Picture a phenylalanine on the outside of a bundle of helices, a flat, greasy ring among acidic and polar neighbours. It is the only aromatic residue in the patch we were trying to cover, and leucines, serines and several glutamates and aspartates surround it. The protein is a GntR family transcriptional regulator from Neisseria, and the stretch we worked with may be just one of its domains. Proteins of this family are bacterial regulators that bind DNA.

Here is the target sequence: MKEFPDLEKRLIMLEVAVQDLEDRSLADSFVLSWLLQRITRQEPTSIEQVRSFLQAQAKTFEPDSVQREHLESLLELVESAQELA

The binder was a nanobody, and this is where it began: QVQLQESGGGLVAAGGSLRLSCAASGNTENLFTMGWYRQAPGKERELVASIAGLRNTAYADSVKGRFTISRDNAKNTVYLAMASLKPEDTAVYYCAAADFYIPPGLRGRAEYYQYWGQGTQVTVSS

Predicted complex (target, then binder):
């Protein structure tokens, strides 16, 4: 049996940390989804400003950066909220 | 409280087609992300297809090109069109939903879904 206890322990710790970060991201999505749907229904011009702001912020980061990918994911959230309004 | 009810399951020959429906009722005004999971005997439940909004779809590799998820928001219903069915598609199919956006990479985590249907059996014979 091949065992690498230090490496396995580090992998487990990283998996827990990633899960924690993902859980926090989903909690934020809870509020964002609710707010963006309300804004789209009540203030359609404001949602266009949110889209423009996110697009502009994404362009300040390198094309393959984590920050840009996340901002583009938030644009997908905004677009999905607009579709449901 | 949201209730999800699946329908459209059954027995179908390999290579055939089937369309599943999931009707949502109750407090449905905030339903954002919906999806289909399946569970074969002795296996873990796995995500098959998901949709956020009306167009933000994602699929398991094993069903890409054969299955299509779609949503009719006016009817509070999500559909799974299944074509080119194989015996390994045999499973209980469950509808799941959440009141918030789940990014495509996280849709496979079943604990993020708030509402679940009772399931519908799909059996593909050889």
């Amino acid at each position: 049996m091949k065992e690498f206890p230090d490496l396995e322990k580090r992998l487990i710790m990283l998996e827990v940390a990633v899960q924690d970060l993902e859980d926090r991201s989903l909690a934020d999505s809870f509020v964002l989804s609710w707010l963006l749907q309300r804004i789209t229904r009540q203030e359609p011009t404001s949602i266009e400003q949110v889209r423009s702001f996110l697009q502009a912020q994404a362009k300040t980061f390198e094309p393959d950066s984590v920050q840009r990918e996340h901002l583009e994911s938030l644009l997908e959230l905004v677009e999905s909220a607009q579709e449901l309004a | 409280q949201v209730q999800l009810q699946e329908s459209g399951g059954g027995l179908v020959a390999a290579g055939g087609s089937l369309r599943l429906s999931c009707a949502a009722s109750g407090n449905t005004e905030n339903l954002f992300t919906m999806g289909w999971y399946r569970q074969a005997p002795g296996k873990e439940r796995e995500l098959v297809a998901s949709i956020a909004g009306l167009r933000n779809t994602a699929y398991a590799d094993s069903v890409k090109g054969r299955f299509t998820i779609s949503r009719d928001n006016a009817k509070n219903t999500v559909y799974l069109a299944m074509a080119s069915l194989k015996p390994e598609d045999t499973a209980v199919y469950y509808c799941a939903a959440a009141d918030f956006y789940i990014p495509p990479g996280l849709r496979g985590r079943a604990e993020y879904y708030q509402y679940w249907g009772q399931g519908t059996q799909v059996t593909v014979s050889s």

Residues are numbered straight along each chain, not by an antibody scheme. No structure or outcome here was measured: each verdict on binding is a calculation, from how a structure prediction model judged the interface.

The phenylalanine is the target's Phe30. In the starting model, the binder's third loop covered it, with Phe100 against Leu26 and Phe30, and Tyr101 nearby. Phe32 of the first loop sat further along, among Ser33, Gln37, Leu77, Ser80, Ala81 and Leu84. Arg55 of the second loop paired with Glu83. This was our first template.

The first mutant was Phe100Arg, and it was predicted to be helpful. The old ring had lain against Leu26 and Phe30. The arginine kept both contacts, and its side chain added a hydrogen bond to the backbone of Leu26. Perhaps a long side chain with a polar end suited a spot that is greasy but not purely so. Asp99 next door also came to rest against Phe30. This mutant became the template.

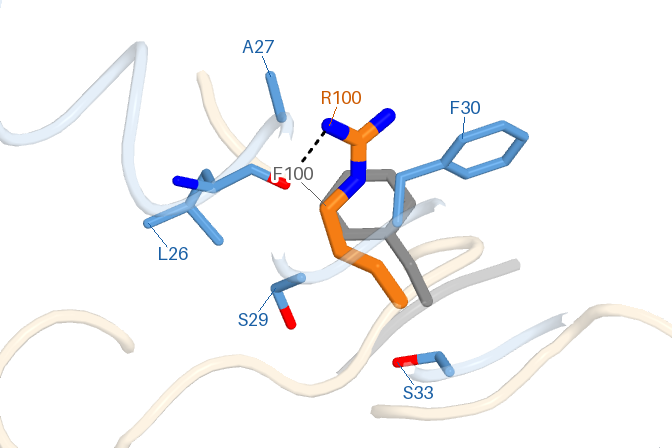
Close-up of Phe100Arg with target residues Leu26, Ala27, Ser29, Phe30 and Ser33, the old side chain in gray, the new one in orange and the target in blue. These views use one predicted model apiece and draw its polar contacts as dashes; the description keeps to bonds found in a majority of the models.

Next came Glu29Leu/Phe32Gln in the first loop, predicted to be very harmful. Glu29 had only grazed the target's Gln37, while Phe32 sat among Ser33, Gln37, Ser80, Ala81 and Leu84. The model could not place the mutant reliably, so there were no new contacts to read. Swapping an aromatic ring for a polar side chain may have cost hydrophobic contact, but the two changes came together. The template stayed.

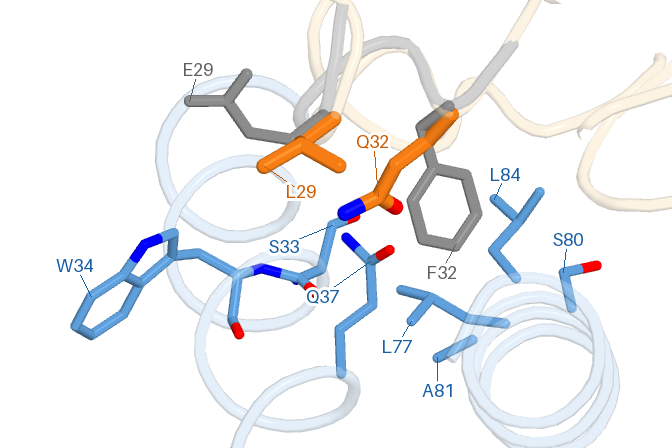
Close-up of Phe32Gln and Glu29Leu, laid onto the earlier design's pose, with target residues including Ser33, Gln37, Leu77, Ser80 and Leu84.

Phe32Asn then tested that position alone, and it too was predicted to be very harmful. The asparagine made a hydrogen bond to Ser80 and still touched Leu84, but the contacts with Ser33, Gln37 and Ala81 were gone. Arg100 also lost its bond to Leu26. The likely reason is that one polar bond did not repay the lost greasy surface. We kept the template.

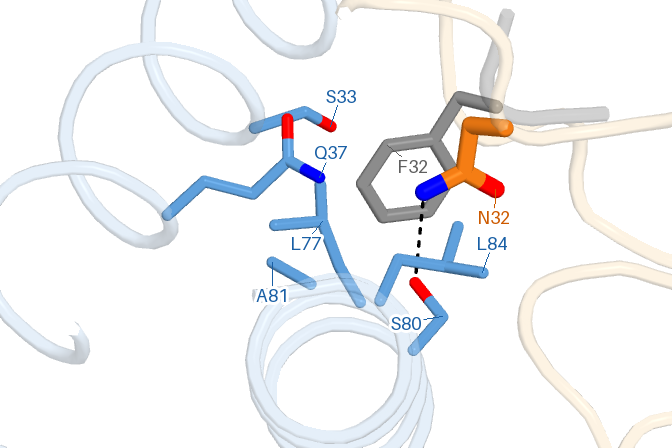
Close-up of Phe32Asn with target residues Ser33, Gln37, Leu77, Ser80, Ala81 and Leu84.

Asp99Lys reversed a charge in the third loop, and the prediction was again very harmful. The lysine still lay against Phe30, so the local contact survived. The losses were elsewhere: Arg100's bond to Leu26, Leu106's contact with Glu22 and a hydrogen bond from Arg109 to Gln19. A new positive charge in a loop already holding arginines may have disturbed it. The template was unchanged.

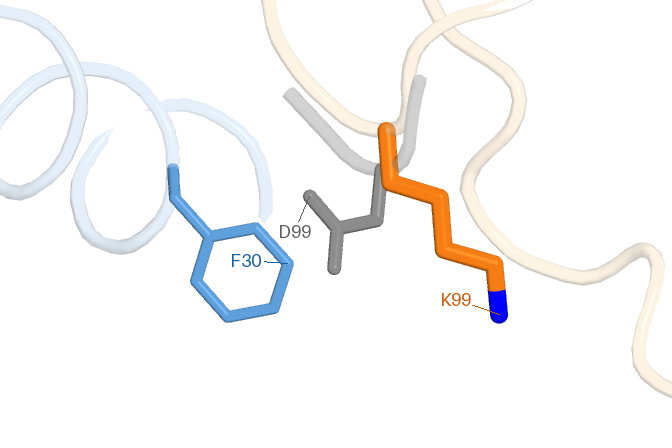
Close-up of Asp99Lys with target residue Phe30.

The following mutant was Asp99Gly/Arg100Tyr, and the pair was predicted to be very harmful. Glycine has no side chain, and the contact from position 99 to Phe30 vanished. Tyrosine kept its hold on Leu26 and Phe30 but not the hydrogen bond to Leu26's backbone. Losing that polar contact may have mattered, though the pair cannot say which change did the damage. The template held.

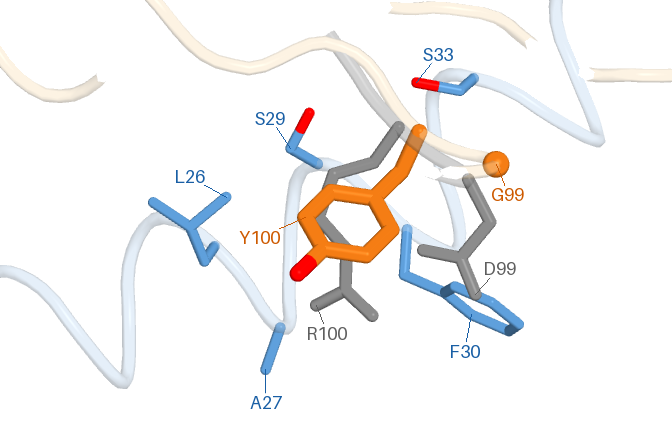
Close-up of Arg100Tyr and Asp99Gly with target residues Leu26, Ala27, Ser29, Phe30 and Ser33.

Then came Leu31Ile/Tyr101Phe, which was predicted to be helpful. Residue 31 only grazed Leu84 before and after. At 101, the tyrosine's hydrogen bond to Glu76 disappeared with its hydroxyl, while the backbone bonds to Ser29 and Ser33 stayed, as did the contacts with Glu76 and Leu77. A less polar ring may simply have been more at ease beside Leu77, but the gain belongs to the pair. Both changes went into the template.

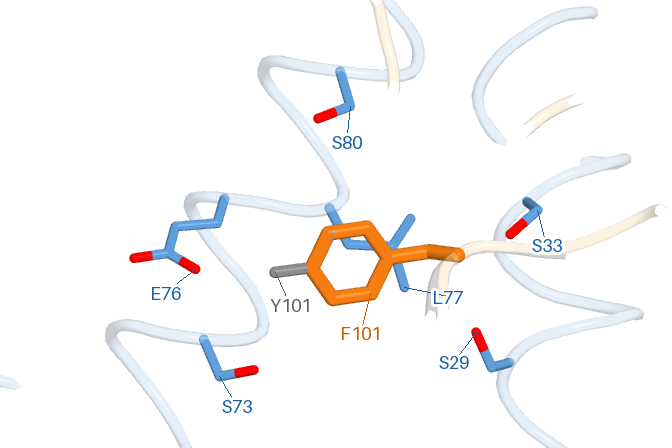
Close-up of Tyr101Phe with target residues Ser29, Ser33, Ser73, Glu76, Leu77 and Ser80.

Arg100Leu/Phe101Met was next, and its predicted effect was very harmful. The template had Arg100 bonded to Leu26's backbone and Phe101 beside Glu76 and Leu77. With both replaced, the model gave no pose it could stand behind. Leucine cannot make that side-chain hydrogen bond, and methionine has no ring, so either loss could have contributed. We went back to the template.

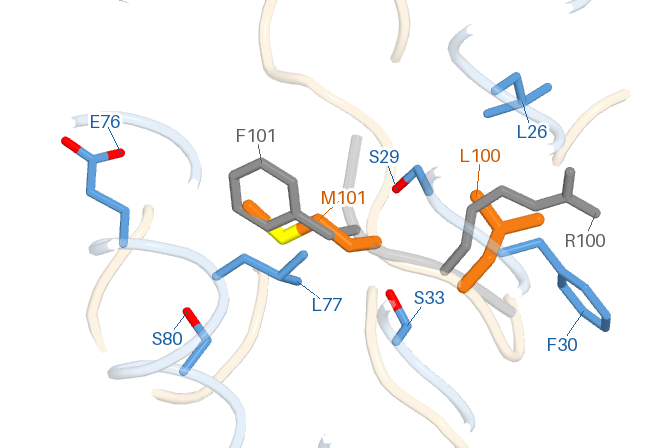
Close-up of Phe101Met and Arg100Leu with target residues including Leu26, Phe30, Ser33, Glu76 and Leu77.

With Glu111Arg, late in the third loop, the change was predicted to be helpful. The glutamate had just grazed Gln19. The arginine lay against Gln19 and formed a salt bridge with Asp23, and neighbouring Tyr112 now also touched Glu22 and Asp23. Opposite charges attract, and this corner of the target is acidic, so the likely reason is plain. The arginine joined the template.

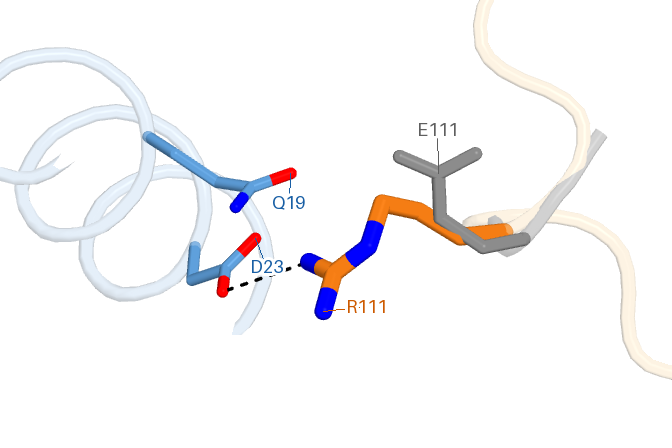
Close-up of Glu111Arg with target residues Gln19 and Asp23.

Leu106His turned a greasy side chain into a more polar one, and was predicted to be very harmful. Leu106 had touched Glu22, and the histidine held on to nothing lasting. Arg100's bond to Leu26, Phe101's backbone bond to Ser29 and Ile102's contact with Leu26 also went. Leucine's hydrophobic character may have helped keep the loop in place. The template did not change.

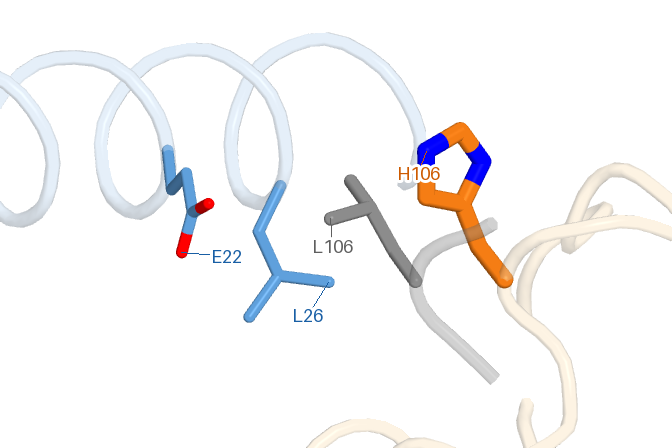
Close-up of Leu106His with target residues Glu22 and Leu26.

At the same position, Leu106Arg was predicted to be harmful, though less severely. The new arginine found no lasting partner, even with Glu22 close by. Arg111 gained a salt bridge to Glu22 and Tyr112 a hydrogen bond to it, but Tyr112 lost its hydrogen bonds to Asp23, and Ile102 left Leu26. Here too, the missing hydrophobic side chain is a reasonable suspect. Leu106 stayed in the template.

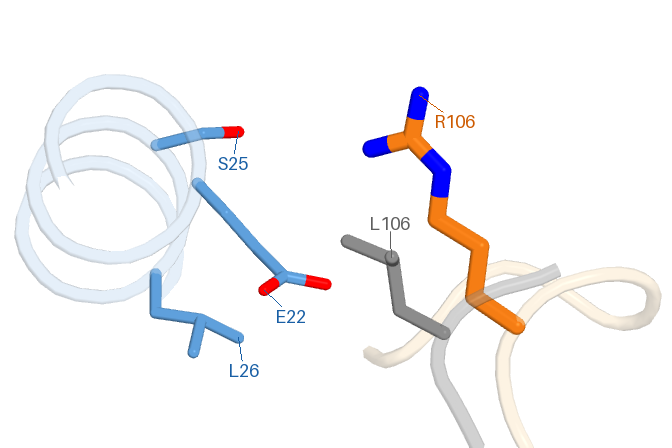
Close-up of Leu106Arg with target residues Glu22, Ser25 and Leu26.

Arg100Val/Arg109Asn removed two arginines, and was predicted to be very harmful. Valine touched Leu26, Ser29 and Phe30 but could not supply the side-chain hydrogen bond to Leu26. At 109, a salt bridge with Glu22 gave way to a glancing touch on Gln19. Less positive charge beside an acidic surface probably hurt, but the two losses cannot be weighed separately. The template stood.

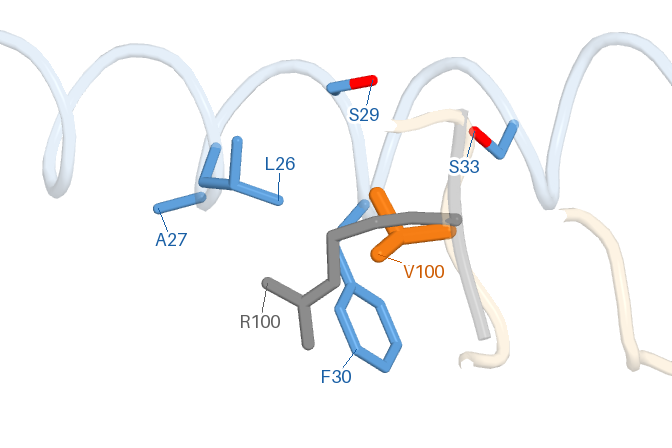
Close-up of Arg100Val with target residues Leu26, Ala27, Ser29, Phe30 and Ser33.

Pro103His/Leu106Asn came after that, and it was predicted to be very harmful. Histidine 103 settled against Ser73, where the proline had only skimmed past. Asparagine 106 lost the contact with Glu22. Arg100 also came away from Phe30, Ile102 from Leu26, and Phe101 lost its backbone bond to Ser29. A polar side chain at 106 may again have been a poor substitute, but the proline change is mixed in. We returned to the template.

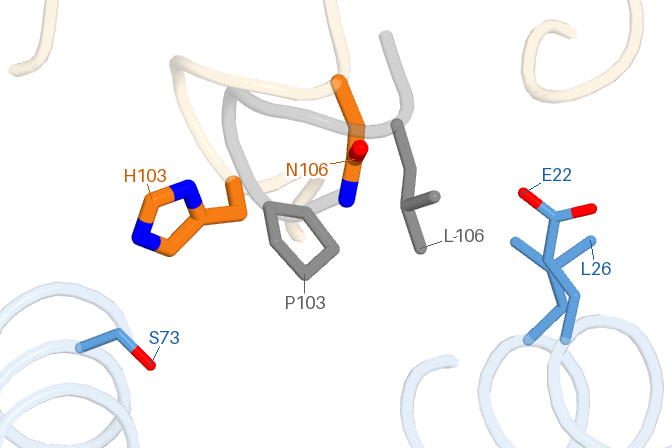
Close-up of Pro103His and Leu106Asn with target residues Glu22, Leu26 and Ser73.

In the second loop, Gly53His/Arg55His was predicted to be very harmful. Arg55 had held Glu83 by a salt bridge and a backbone hydrogen bond. The histidines found new hydrogen bonds, to Glu76, Glu79 and Ser80, but the whole binder moved, and Phe32 lost Ser33, Gln37 and Ala81. Histidine is a weaker positive partner than arginine, and glycine left no room for comparison of size, so either change may have been behind the move. The template was kept.

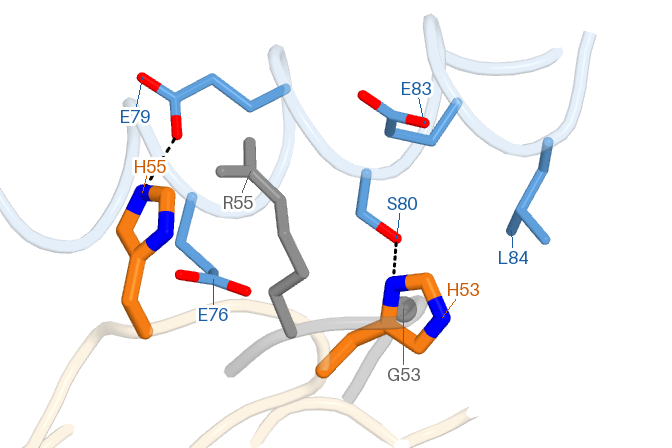
Close-up of Gly53His and Arg55His with target residues Glu76, Glu79, Ser80, Glu83 and Leu84.

Arg111Leu/Tyr112Phe followed, also predicted to be very harmful. Leucine gave up the salt bridge with Asp23 and the contact with Gln19. Phenylalanine kept Leu26 but lost the hydrogen bonds to Asp23 and the contacts with Glu22 and Asp23. Two greasy side chains replaced a charged and a polar one against an acidic surface, which is probably why the pair suffered. The template remained.

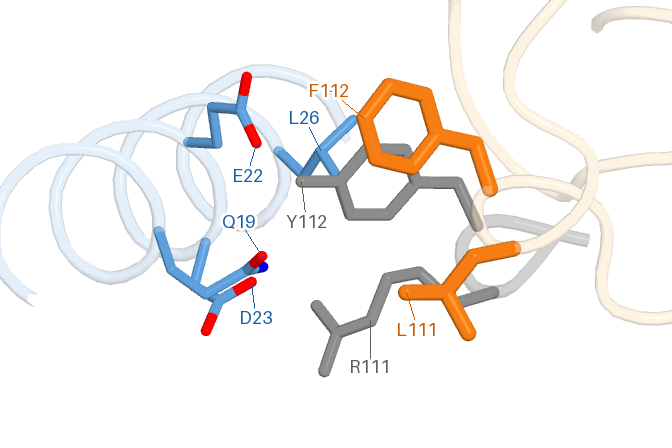
Close-up of Tyr112Phe and Arg111Leu with target residues Gln19, Glu22, Asp23 and Leu26.

Glu29Ser was predicted to be harmless, with no real difference either way. Neither the glutamate nor the serine had a lasting contact with the target, so there was little to lose. With no gain to carry forward, the template kept its glutamate.

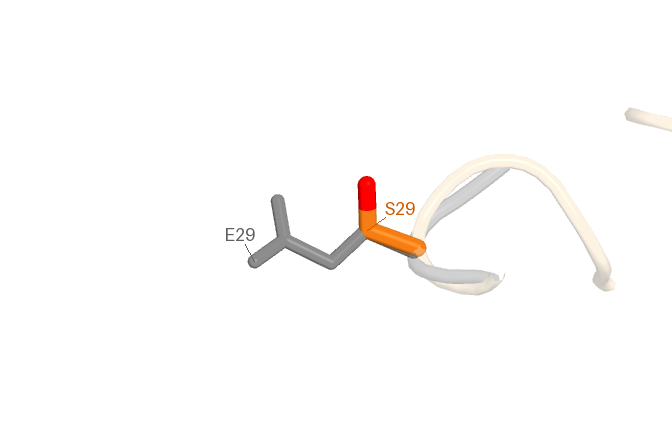
Close-up of Glu29Ser, where no target residue is close enough to be drawn.

Asp99Trp put a large ring beside the target's own, and was predicted to be very harmful. The tryptophan did touch Phe30, just as the aspartate had. But Ile102 lost Leu26, Leu106 lost Glu22, and Tyr112 lost Glu22. The extra bulk may have pushed the loop out of place. The template kept Asp99.

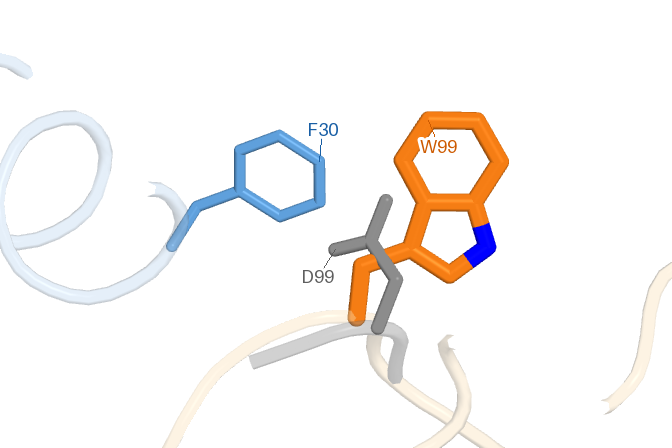
Close-up of Asp99Trp with target residue Phe30.

Leu54Asp/Ile102Val was predicted to be very harmful. Leu54 had lain against Glu83 and bonded to it through its backbone, and Ile102 had touched Leu26. The model found no reliable arrangement for the mutant. Aspartate facing glutamate puts like charges together, a plausible cause, though the valine came along too. The template was untouched.

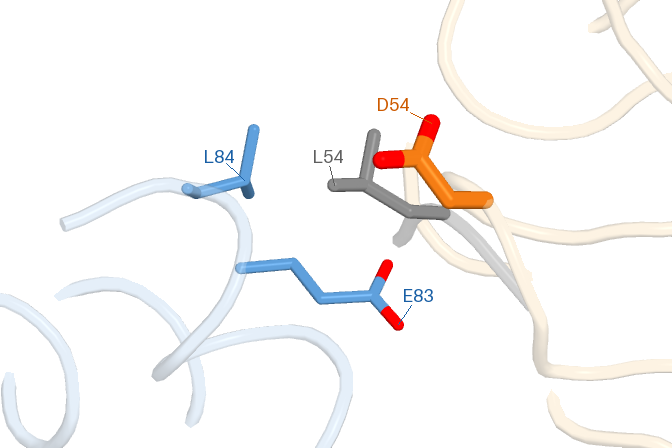
Close-up of Leu54Asp with target residues Glu83 and Leu84.

Finally, Ala52Tyr was predicted to be very harmful, despite contacts that looked good. Alanine had only skimmed Ser80 and Glu83. Tyrosine bonded to Ser33 and lay against Leu77, Ser80 and Leu84, yet Phe32 lost Ser33, Gln37 and Ser80. The bulky newcomer probably crowded out a ring already using that surface. The template stayed as it was.

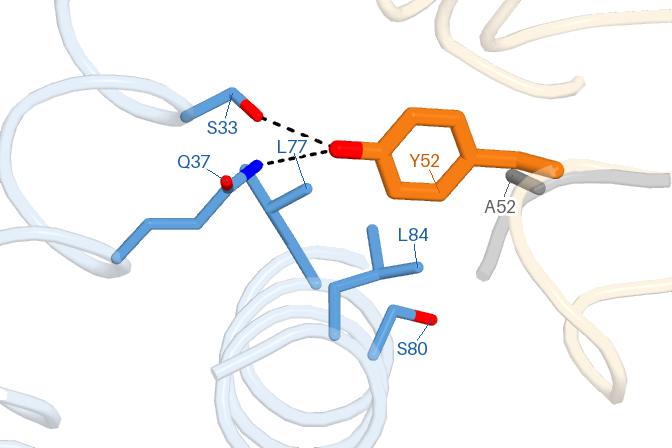
Close-up of Ala52Tyr with target residues Ser33, Gln37, Leu77, Ser80 and Leu84.

So the best design overall was the Glu111Arg mutant, which also carried Phe100Arg, Leu31Ile and Tyr101Phe. It was predicted to be far better than the start, with an interface the model placed confidently. Here is its sequence: QVQLQESGGGLVAAGGSLRLSCAASGNTENIFTMGWYRQAPGKERELVASIAGLRNTAYADSVKGRFTISRDNAKNTVYLAMASLKPEDTAVYYCAAADRFIPPGLRGRARYYQYWGQGTQVTVSS

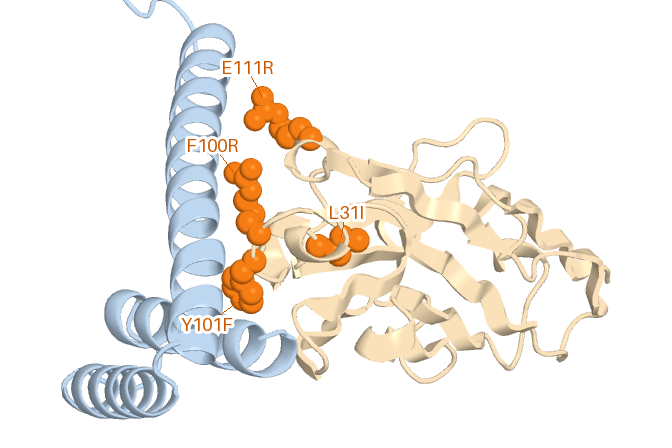
The whole final complex, with the target in pale blue, the binder in pale orange and the side chains that differ from the start as orange spheres.

What, then, does this target want? The predictions favor greasy contact in the middle and positive charge at the acidic edges. In the first loop, position 32 wants an aromatic ring for the surface from Ser33 to Leu84, since asparagine alone was predicted to fail there. Position 29 matters little, at least for serine.

In the second loop, Arg55 pairs with Glu83 and Leu54 lies beside it. Both look worth keeping, though each was tested only in a pair. Position 52 should stay small, to leave Phe32 its space.

The third loop carries the most. Arginine is favored at 100, where it both touches Phe30 and bonds to Leu26, and at 111, where it meets Asp23. Arg109 and Tyr112 seem to help hold Glu22 and Asp23, but the evidence comes from paired changes. Phenylalanine suits 101, with the same caution. Leucine is favored at 106, where every polar or charged replacement was predicted to do worse. Keep aspartate at 99, since neither lysine nor tryptophan was tolerated, even though both still reached Phe30.

What to avoid is negative charge facing the target's acids, polar side chains in the greasy spots, and bulk that displaces a working neighbour. A new contact is worth having only if the old ones survive it.